Q: The target is a peptidase S9 prolyl oligopeptidase catalytic domain-containing protein from unclassified Candidatus Rokubacteria.

Target sequence: MVKEQRAADRVIVLGFSAGGFMAVNLGCHAPALVRGVGVAAGGPYRCGVGVDAGLQCMLGQHVNGEKSATECRGAMGASSARVRASLWHGSNDVVVNPVNLDALALMFARLAGVTASTEDRREGAVYSLYRDASGRPWLETWLIPGMGHAWSGGDIRATHTYPPGPSATERMLDFLLE

Starting binder: MEISKEKLEEIKKKLEKLLEEGKIDLAFIFIIKDGKVKIKLKNLSDKNLFEIIKKENEELIKELSKYFEGFLIIIKKK

Co-folded model of the target and the binder:
């Protein structure tokens, strides 16, 4: 058990698709290890119900950010560790339903106790920023209009389904590394 | 479902540059494909961190690999 992990020893976890679900899982199961998660095309902790839970998450069925927050909080146990998040999704994702972005945002907002957010258009994305009580940027979301099941990246060889969009890599690292 | 190889290579190049510049201490990439986890770009001296990540995601990997693929990137800030 890692109870005394210093902030400087904690990791950033970035995940795409299946890896996005894994990143969230690590944040809930190992909060002393994970200082921040970057999630593209994933879903909240323990979304879905029963033996077909994974499929339900993908389809956006029974996805519930409040329930996921409660369960993630339970998994963290006595830990008071705080996990920041940068959450990304394409509006045309037909593999993992984009409603998962809203559920993820709600989950992380509840875990951090933040309720206030602003919405803006940034680099062509629908961008939301949640600040903690001291005004520090804590959680961000990027909804990429027209993008499918993909990692947003914008400079070379942008896919035919996506005009040059913001770099998930650059923006996640800028946000999560400070 | 497929992972863009070009985007993964771009991510690898950026991580390699950050390592060379001393801005991050280590990074590794797990690729989830065909029910398996394959590791790309490994600069590890911390086997304990690697084993923790595998252990904590063991059940999730088994479940998710039935449906789709992905990648996971672990970065330790310097």
């Amino acid at each position: 058990m890692v109870k005394e992990q210093r902030a400087a020893d904690r990791v950033i976890v970035l995940g795409f698709s299946a890896g996005g679900f894994m990143a969230v899982n690590l944040g809930c199961h190992a909060p002393a290890l994970v200082r921040g998660v970057g999630v593209a095309a994933g879903g909240p902790y323990r979304c879905g119900v029963g033996v077909d839970a994974g499929l339900q998450c993908m389809l956006g069925q029974h996805v519930n950010g409040e329930k996921s927050a409660t369960e993630c909080r339970g998994a963290m146990g006595a830990s008071s560790a705080r996990v920041r998040a940068s959450l990304w999704h394409g509006s045309n994702d037909v593999v993992v339903n984009p409603v998962n972005l809203d559920a993820l945002a709600l989950m992380f907002a509840r875990l951090a106790g933040v309720t206030a957010s602003t919405e803006d258009r940034r680099e062509g994305a629908v961008y939301s920023l949640y600040r903690d009580a001291s005004g520090r940027p804590w959680l961000e979301t990027w909804l990429i209009p027209g993008m499918g099941h993909a990692w947003s990246g914008g400079d070379i060889r942008a896919t035919h389904t996506y005009p040059p969009g913001p770099s998930a890599t650059e923006r996640m690292l800028d946000f999560l590394l400070e | 479902m497929e992972i863009s190889k070009e985007k993964l290579e771009e991510i690898k190049k950026k991580l390699e540059k950050l390592l060379e510049e001393g801005k991050i201490d280590l990074a590794f990439i797990f690729i989830i494909k065909d029910g398996k986890v394959k590791i790309k770009l490994k600069n590890l001296s911390d086997k304990n961190l690697f084993e923790i990540i595998k252990k904590e995601n063991e059940e999730l990997i088994k479940e998710l690999s039935k449906y789709f693929e992905g990648f996971l990137i672990i970065i330790k800030k310097k």

All structures and binding effects here are predicted by computation, not measured.

What do I73->N and I74->L do in the binder's third strand?

A: They are predicted to weaken binding. I73 made a backbone hydrogen bond with target L14, and I74 packed against target V11 and V13. Neither replacement keeps a steady contact and the pose shifts, suggesting that this strand helps position the binder.

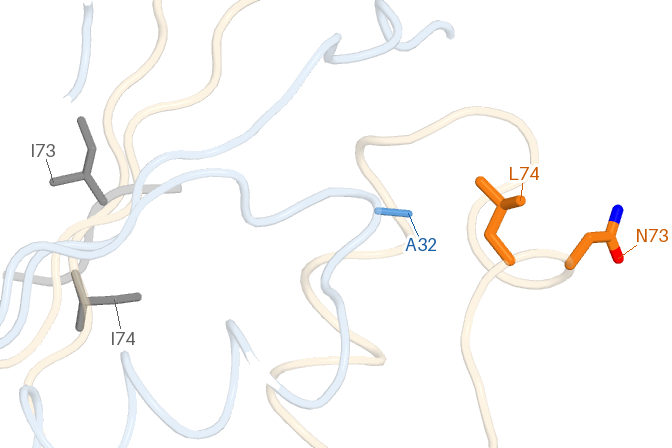
I73->N and I74->L near target A32, with the old binder overlaid on the new pose; old side chains are gray, new ones orange and target residues blue. Dashes in these pictures mark polar contacts in a single prediction; a bond that most other predictions lack is treated as absent in the text.

Q: What about K7->E in the first helix, with F71->K in the third strand?

A: The design ranks lower than the start. Position 7 trades target W151 for A158. K71 keeps phenylalanine's contacts with target F16 and W151, though a charged side chain may suit those aromatic rings less well.

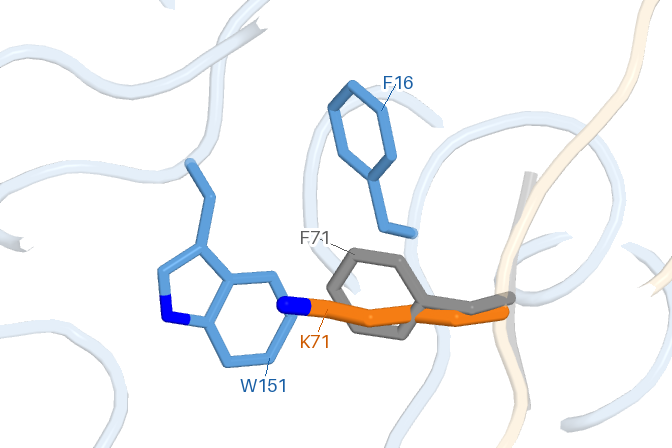
F71->K with target F16 and W151.

Q: And E69->T, in the loop before that strand, with F71->E?

A: Predicted affinity falls sharply. T69 keeps the hydrogen bond to target S17 but loses the backbone pairing with A18. E71 still pairs with the backbone of target F16, yet no longer packs against F16 or W151. Either loss could matter.

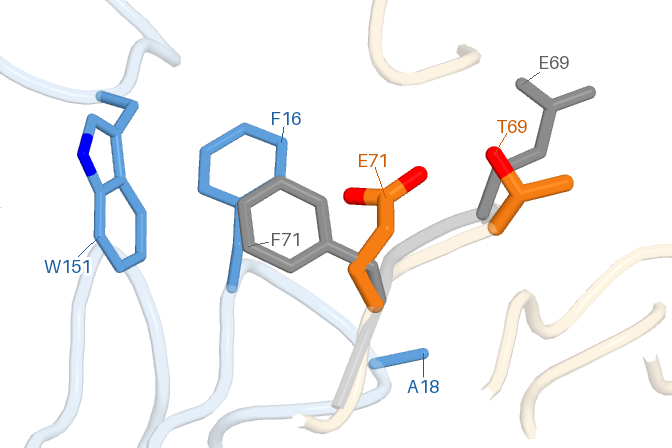
E69->T and F71->E with target F16, A18 and W151.

Q: How do E6->Q, L60->M, I73->V and I74->M fare?

A: They rank about level with the start. Q6 reaches target R157, and M60, in the second helix, adds target F21, while binder L64 and Y67 lose some packing. V73 and M74 preserve the strand's contacts, so other hydrophobic residues seem acceptable there.

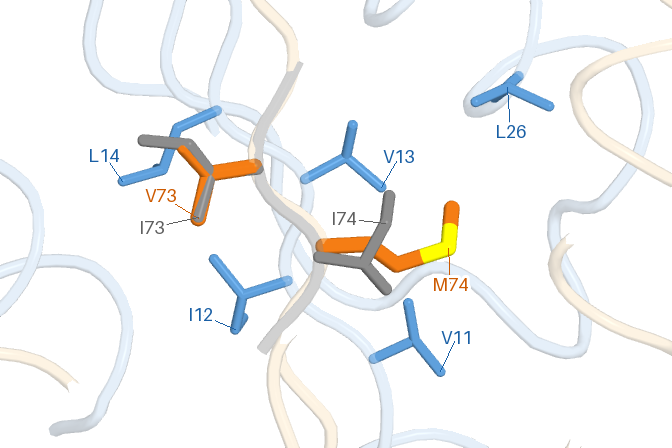
I73->V and I74->M with target V11, I12, V13, L14 and L26.

Q: What comes of L60->Y with F71->I?

A: Predicted affinity hardly moves. Y60 adds target F21 to its contacts with M22 and N25, while I71 keeps the backbone bond but stops packing against target F16 and W151. The gain and loss may cancel.

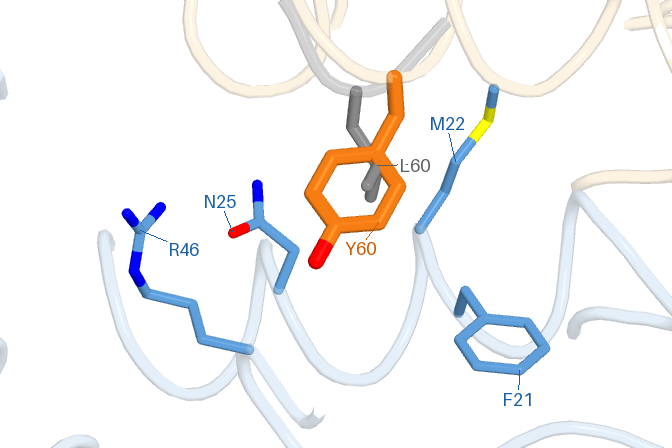
L60->Y with target F21, M22, N25 and R46.

Q: Next come E10->V, I11->F, L72->F and I73->V. What happens?

A: This design is expected to be a weaker binder than the start. V10 removes a like charge near target D155, but F11 leaves target W151 for I156 and T169. The bulkier F72 exchanges target A23 for L26. No single change can be blamed.

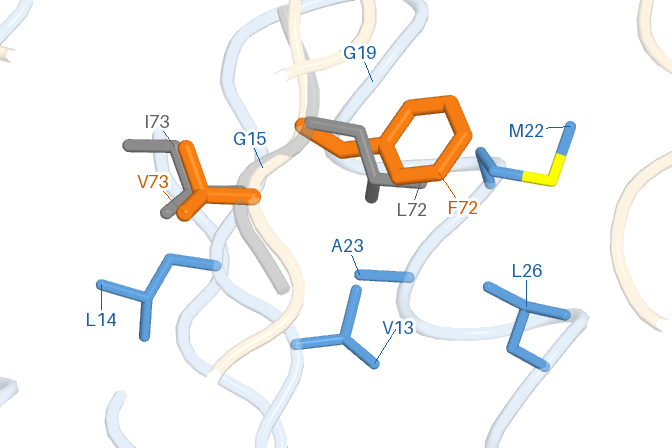
L72->F and I73->V with target V13, L14, G19, M22, A23 and L26.

Q: What about K7->Q, F68->R, L72->F and I75->L?

A: The design scores above the start and becomes the running best. Q7 moves from target W151 to T161. Loop residue R68 keeps target M58 and gains V95, giving up S17, A18 and F21. F72 touches only target G19 and M22, while L75 swaps target L14 for I12 and L173. These mixed contacts leave the gain unexplained.

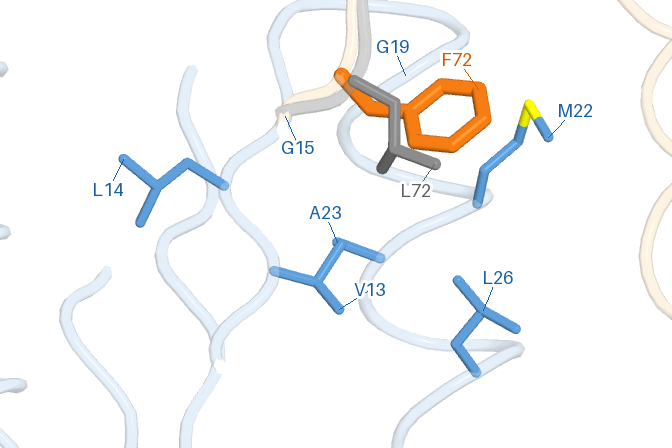
L72->F with target V13, G19, M22, A23 and L26.

Q: On that design, what do F72->L and I74->V do?

A: Predicted affinity rises, and both changes are carried forward. L72 rests against target A23 instead of G19 and M22, and V74 keeps target V13 but releases V11. Binder L49 picks up V11, and binder D25 forms a salt bridge with target R10. Smaller side chains may let the strand settle more comfortably.

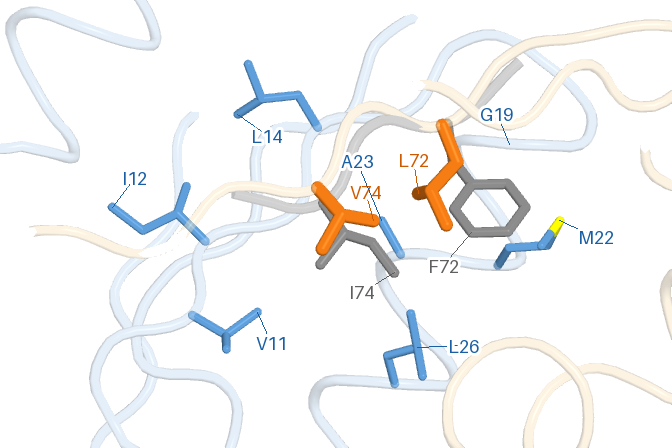
F72->L and I74->V with target V11, I12, L14, G19, M22 and A23.

Q: How does N57->V, in the second helix, work with F71->L?

A: The pair ranks lower than the running best. V57 keeps target M22 but loses L26, and L71 gives up packing against target F16 and W151. The salt bridge to target R10 also goes. Both new side chains may cover their hydrophobic patches less fully.

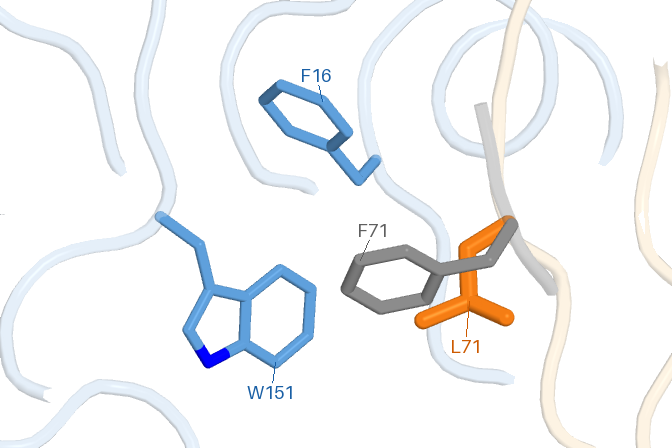
F71->L with target F16 and W151.

Q: What follows from the loop changes L64->K and K78->L?

A: They are predicted to weaken binding. L64 lay against target A18 and F21, a nonpolar surface that lysine fails to hold. K78 only grazed target R10, and L78 has no steady contact, so position 64 is the likelier cause.

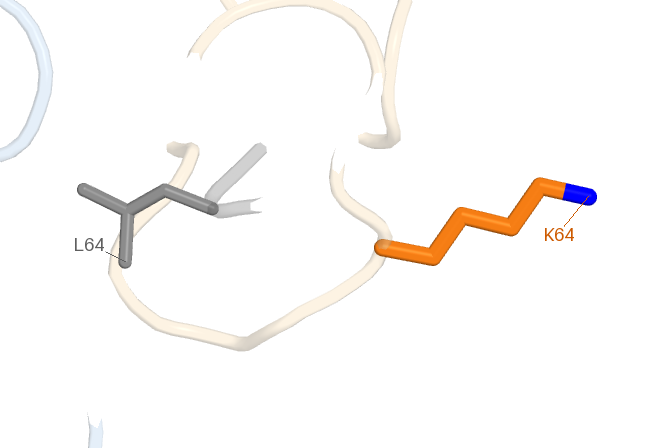
L64->K, with the old binder overlaid on the new pose and no target residue close enough to draw.

Q: And I11->Y, L18->Q, L49->M and F71->Y?

A: The design scores far below the running best, and its placement on the target is too uncertain to read contacts. Previously, I11 brushed target T169, L18 packed against target L173 and L177, L49 against V11 and L33, and F71 against F16 and W151. Adding polar groups to hydrophobic contacts may be costly.

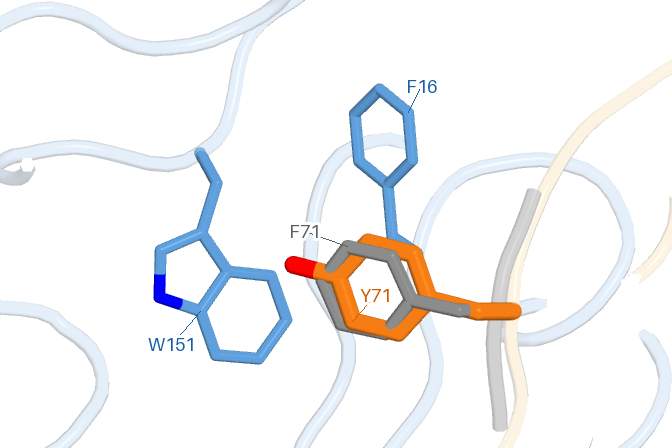
F71->Y with target F16 and W151.

Q: What about S4->P, near the binder's N-terminus, and K14->N, in the first helix?

A: Predicted affinity falls. P4 keeps target A158 and adds T159. The shorter, neutral N14 retains target T169 but loses L173 and lysine's salt bridge with E170, which plausibly accounts for the drop.

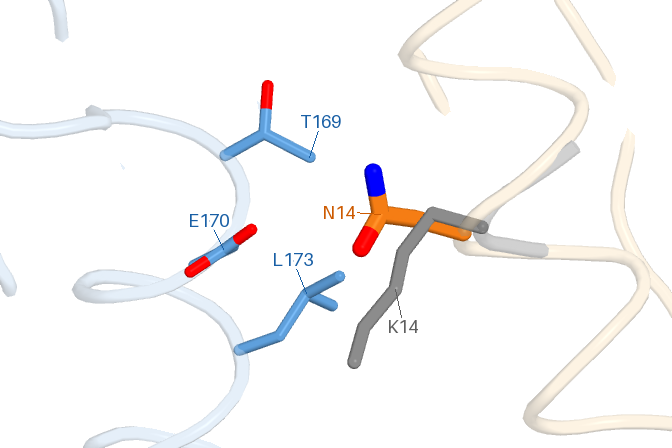
K14->N with target T169, E170 and L173.

Q: How do F71->Q and L75->W fare?

A: The result is expected to be a much weaker binder, with no reliable pose. Glutamine replaces the ring that met target F16 and W151, and tryptophan may be too bulky where leucine met target I12. Either could disrupt the strand pairing.

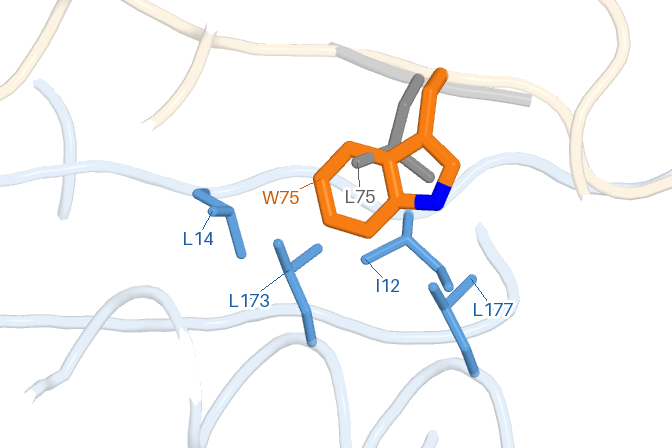
L75->W with target I12, L14, L173 and L177.

Q: What do S4->T, I32->T, N57->T and L75->I do?

A: The design ranks far lower, again without a dependable pose. S4 had touched target A158, and L75 target I12. In the first strand, I32 covered target A18 and M22, while N57 met M22 and L26. Small, polar threonines may serve that patch poorly.

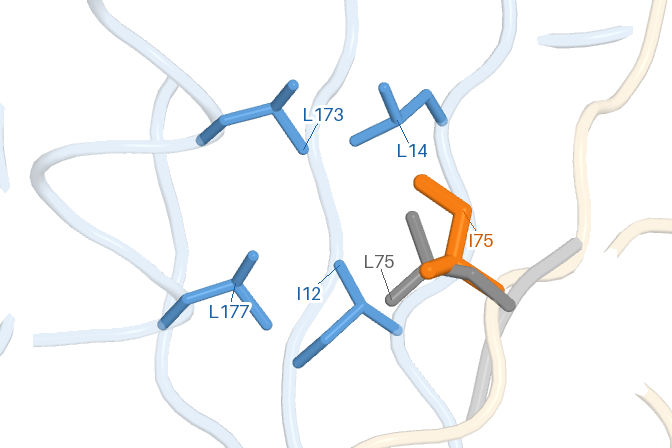
L75->I with target I12, L14, L173 and L177.

Q: What if Q7->K and R68->F restore those starting residues?

A: The design scores about the same as the running best, which stays. K7 returns from target T161 to W151. F68 keeps target M58 and trades V95 for S17, A18, F21 and V96. Broader contact brings no clear gain, so these changes may have contributed little when first made.

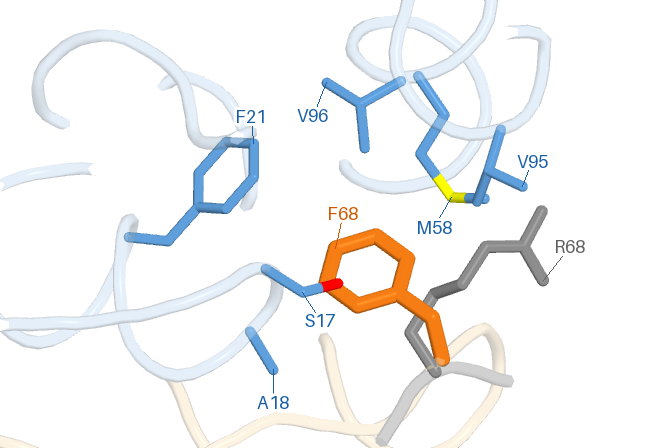
R68->F with target S17, A18, F21, M58, V95 and V96.

Q: And N57->L with L75->I?

A: Together they are predicted to strengthen binding, giving a new running best. L57 meets target M22 and L26 as asparagine did, but its nonpolar side chain probably suits them better. I75 keeps target I12 and regains L14. Binder E63 gains a backbone bond with target G50, although the R10 salt bridge is lost. Evidently L75->I need not be harmful, despite its earlier showing.

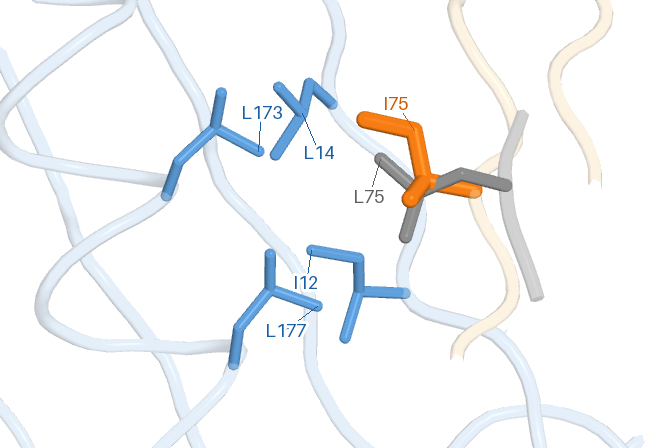
L75->I with target I12, L14, L173 and L177.

Q: What comes of N48->D in the second helix and K77->L near the C-terminus?

A: Predicted affinity is essentially unchanged, and neither is kept. Position 48 has no steady target contact either way. L77 leaves target L177 for R10, I12 and R35, pairing with the R10 backbone, but binder K76 loses target D9 and V11, perhaps offsetting this.

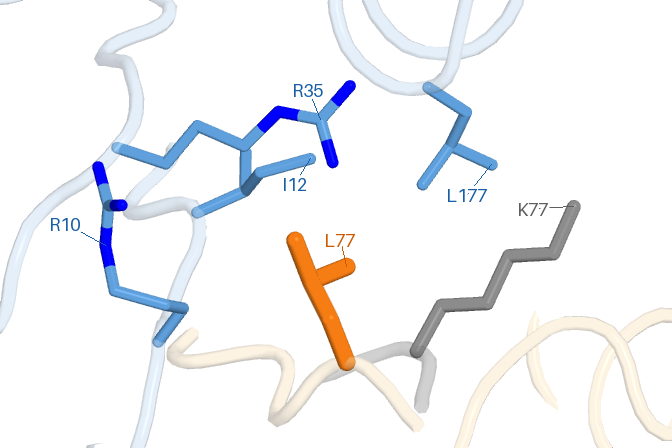
K77->L with target R10, I12, R35 and L177.

Q: Which design is best overall?

A: The one produced by N57->L and L75->I, which ranks far higher than the start and has a confidently predicted interface. Its net changes are K7->Q, N57->L, F68->R and I74->V.

Final binder: MEISKEQLEEIKKKLEKLLEEGKIDLAFIFIIKDGKVKIKLKNLSDKNLFEIIKKELEELIKELSKYREGFLIVIKKK

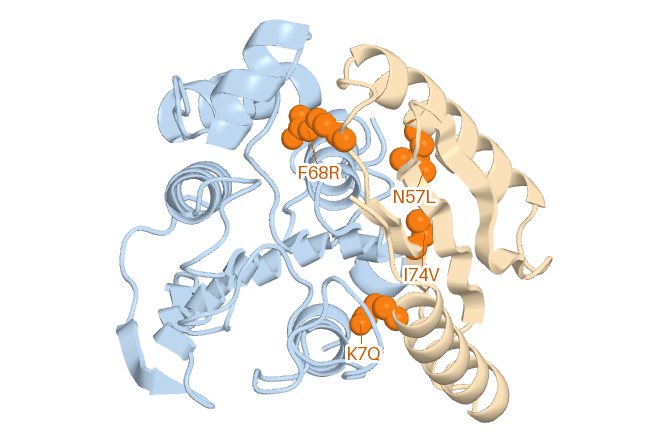
The final complex, with the target pale blue, the binder pale orange and side chains that differ from the start as orange spheres.

Q: What does this target want from a binder?

A: The predictions favor a strand whose backbone pairs with target F16, L14 and I12 through binder positions 71, 73 and 75, extended by E69 bonding to target S17 and A18. That strand does best with phenylalanine at 71, against target F16 and W151, and moderately sized hydrophobic residues from 72 to 75.

They also favor nonpolar side chains at binder positions 32, 57, 60 and 64, around target M22 and L26, and lysine at 14, opposite target E170. Positions 60 and 68 appear tolerant of different side chains.

Designs rank lower with charged or polar residues at 71, asparagine at 73, tryptophan at 75, threonines at 32 and 57, or lysine at 64. These are best avoided, though each came with other changes, so its individual effect remains an inference.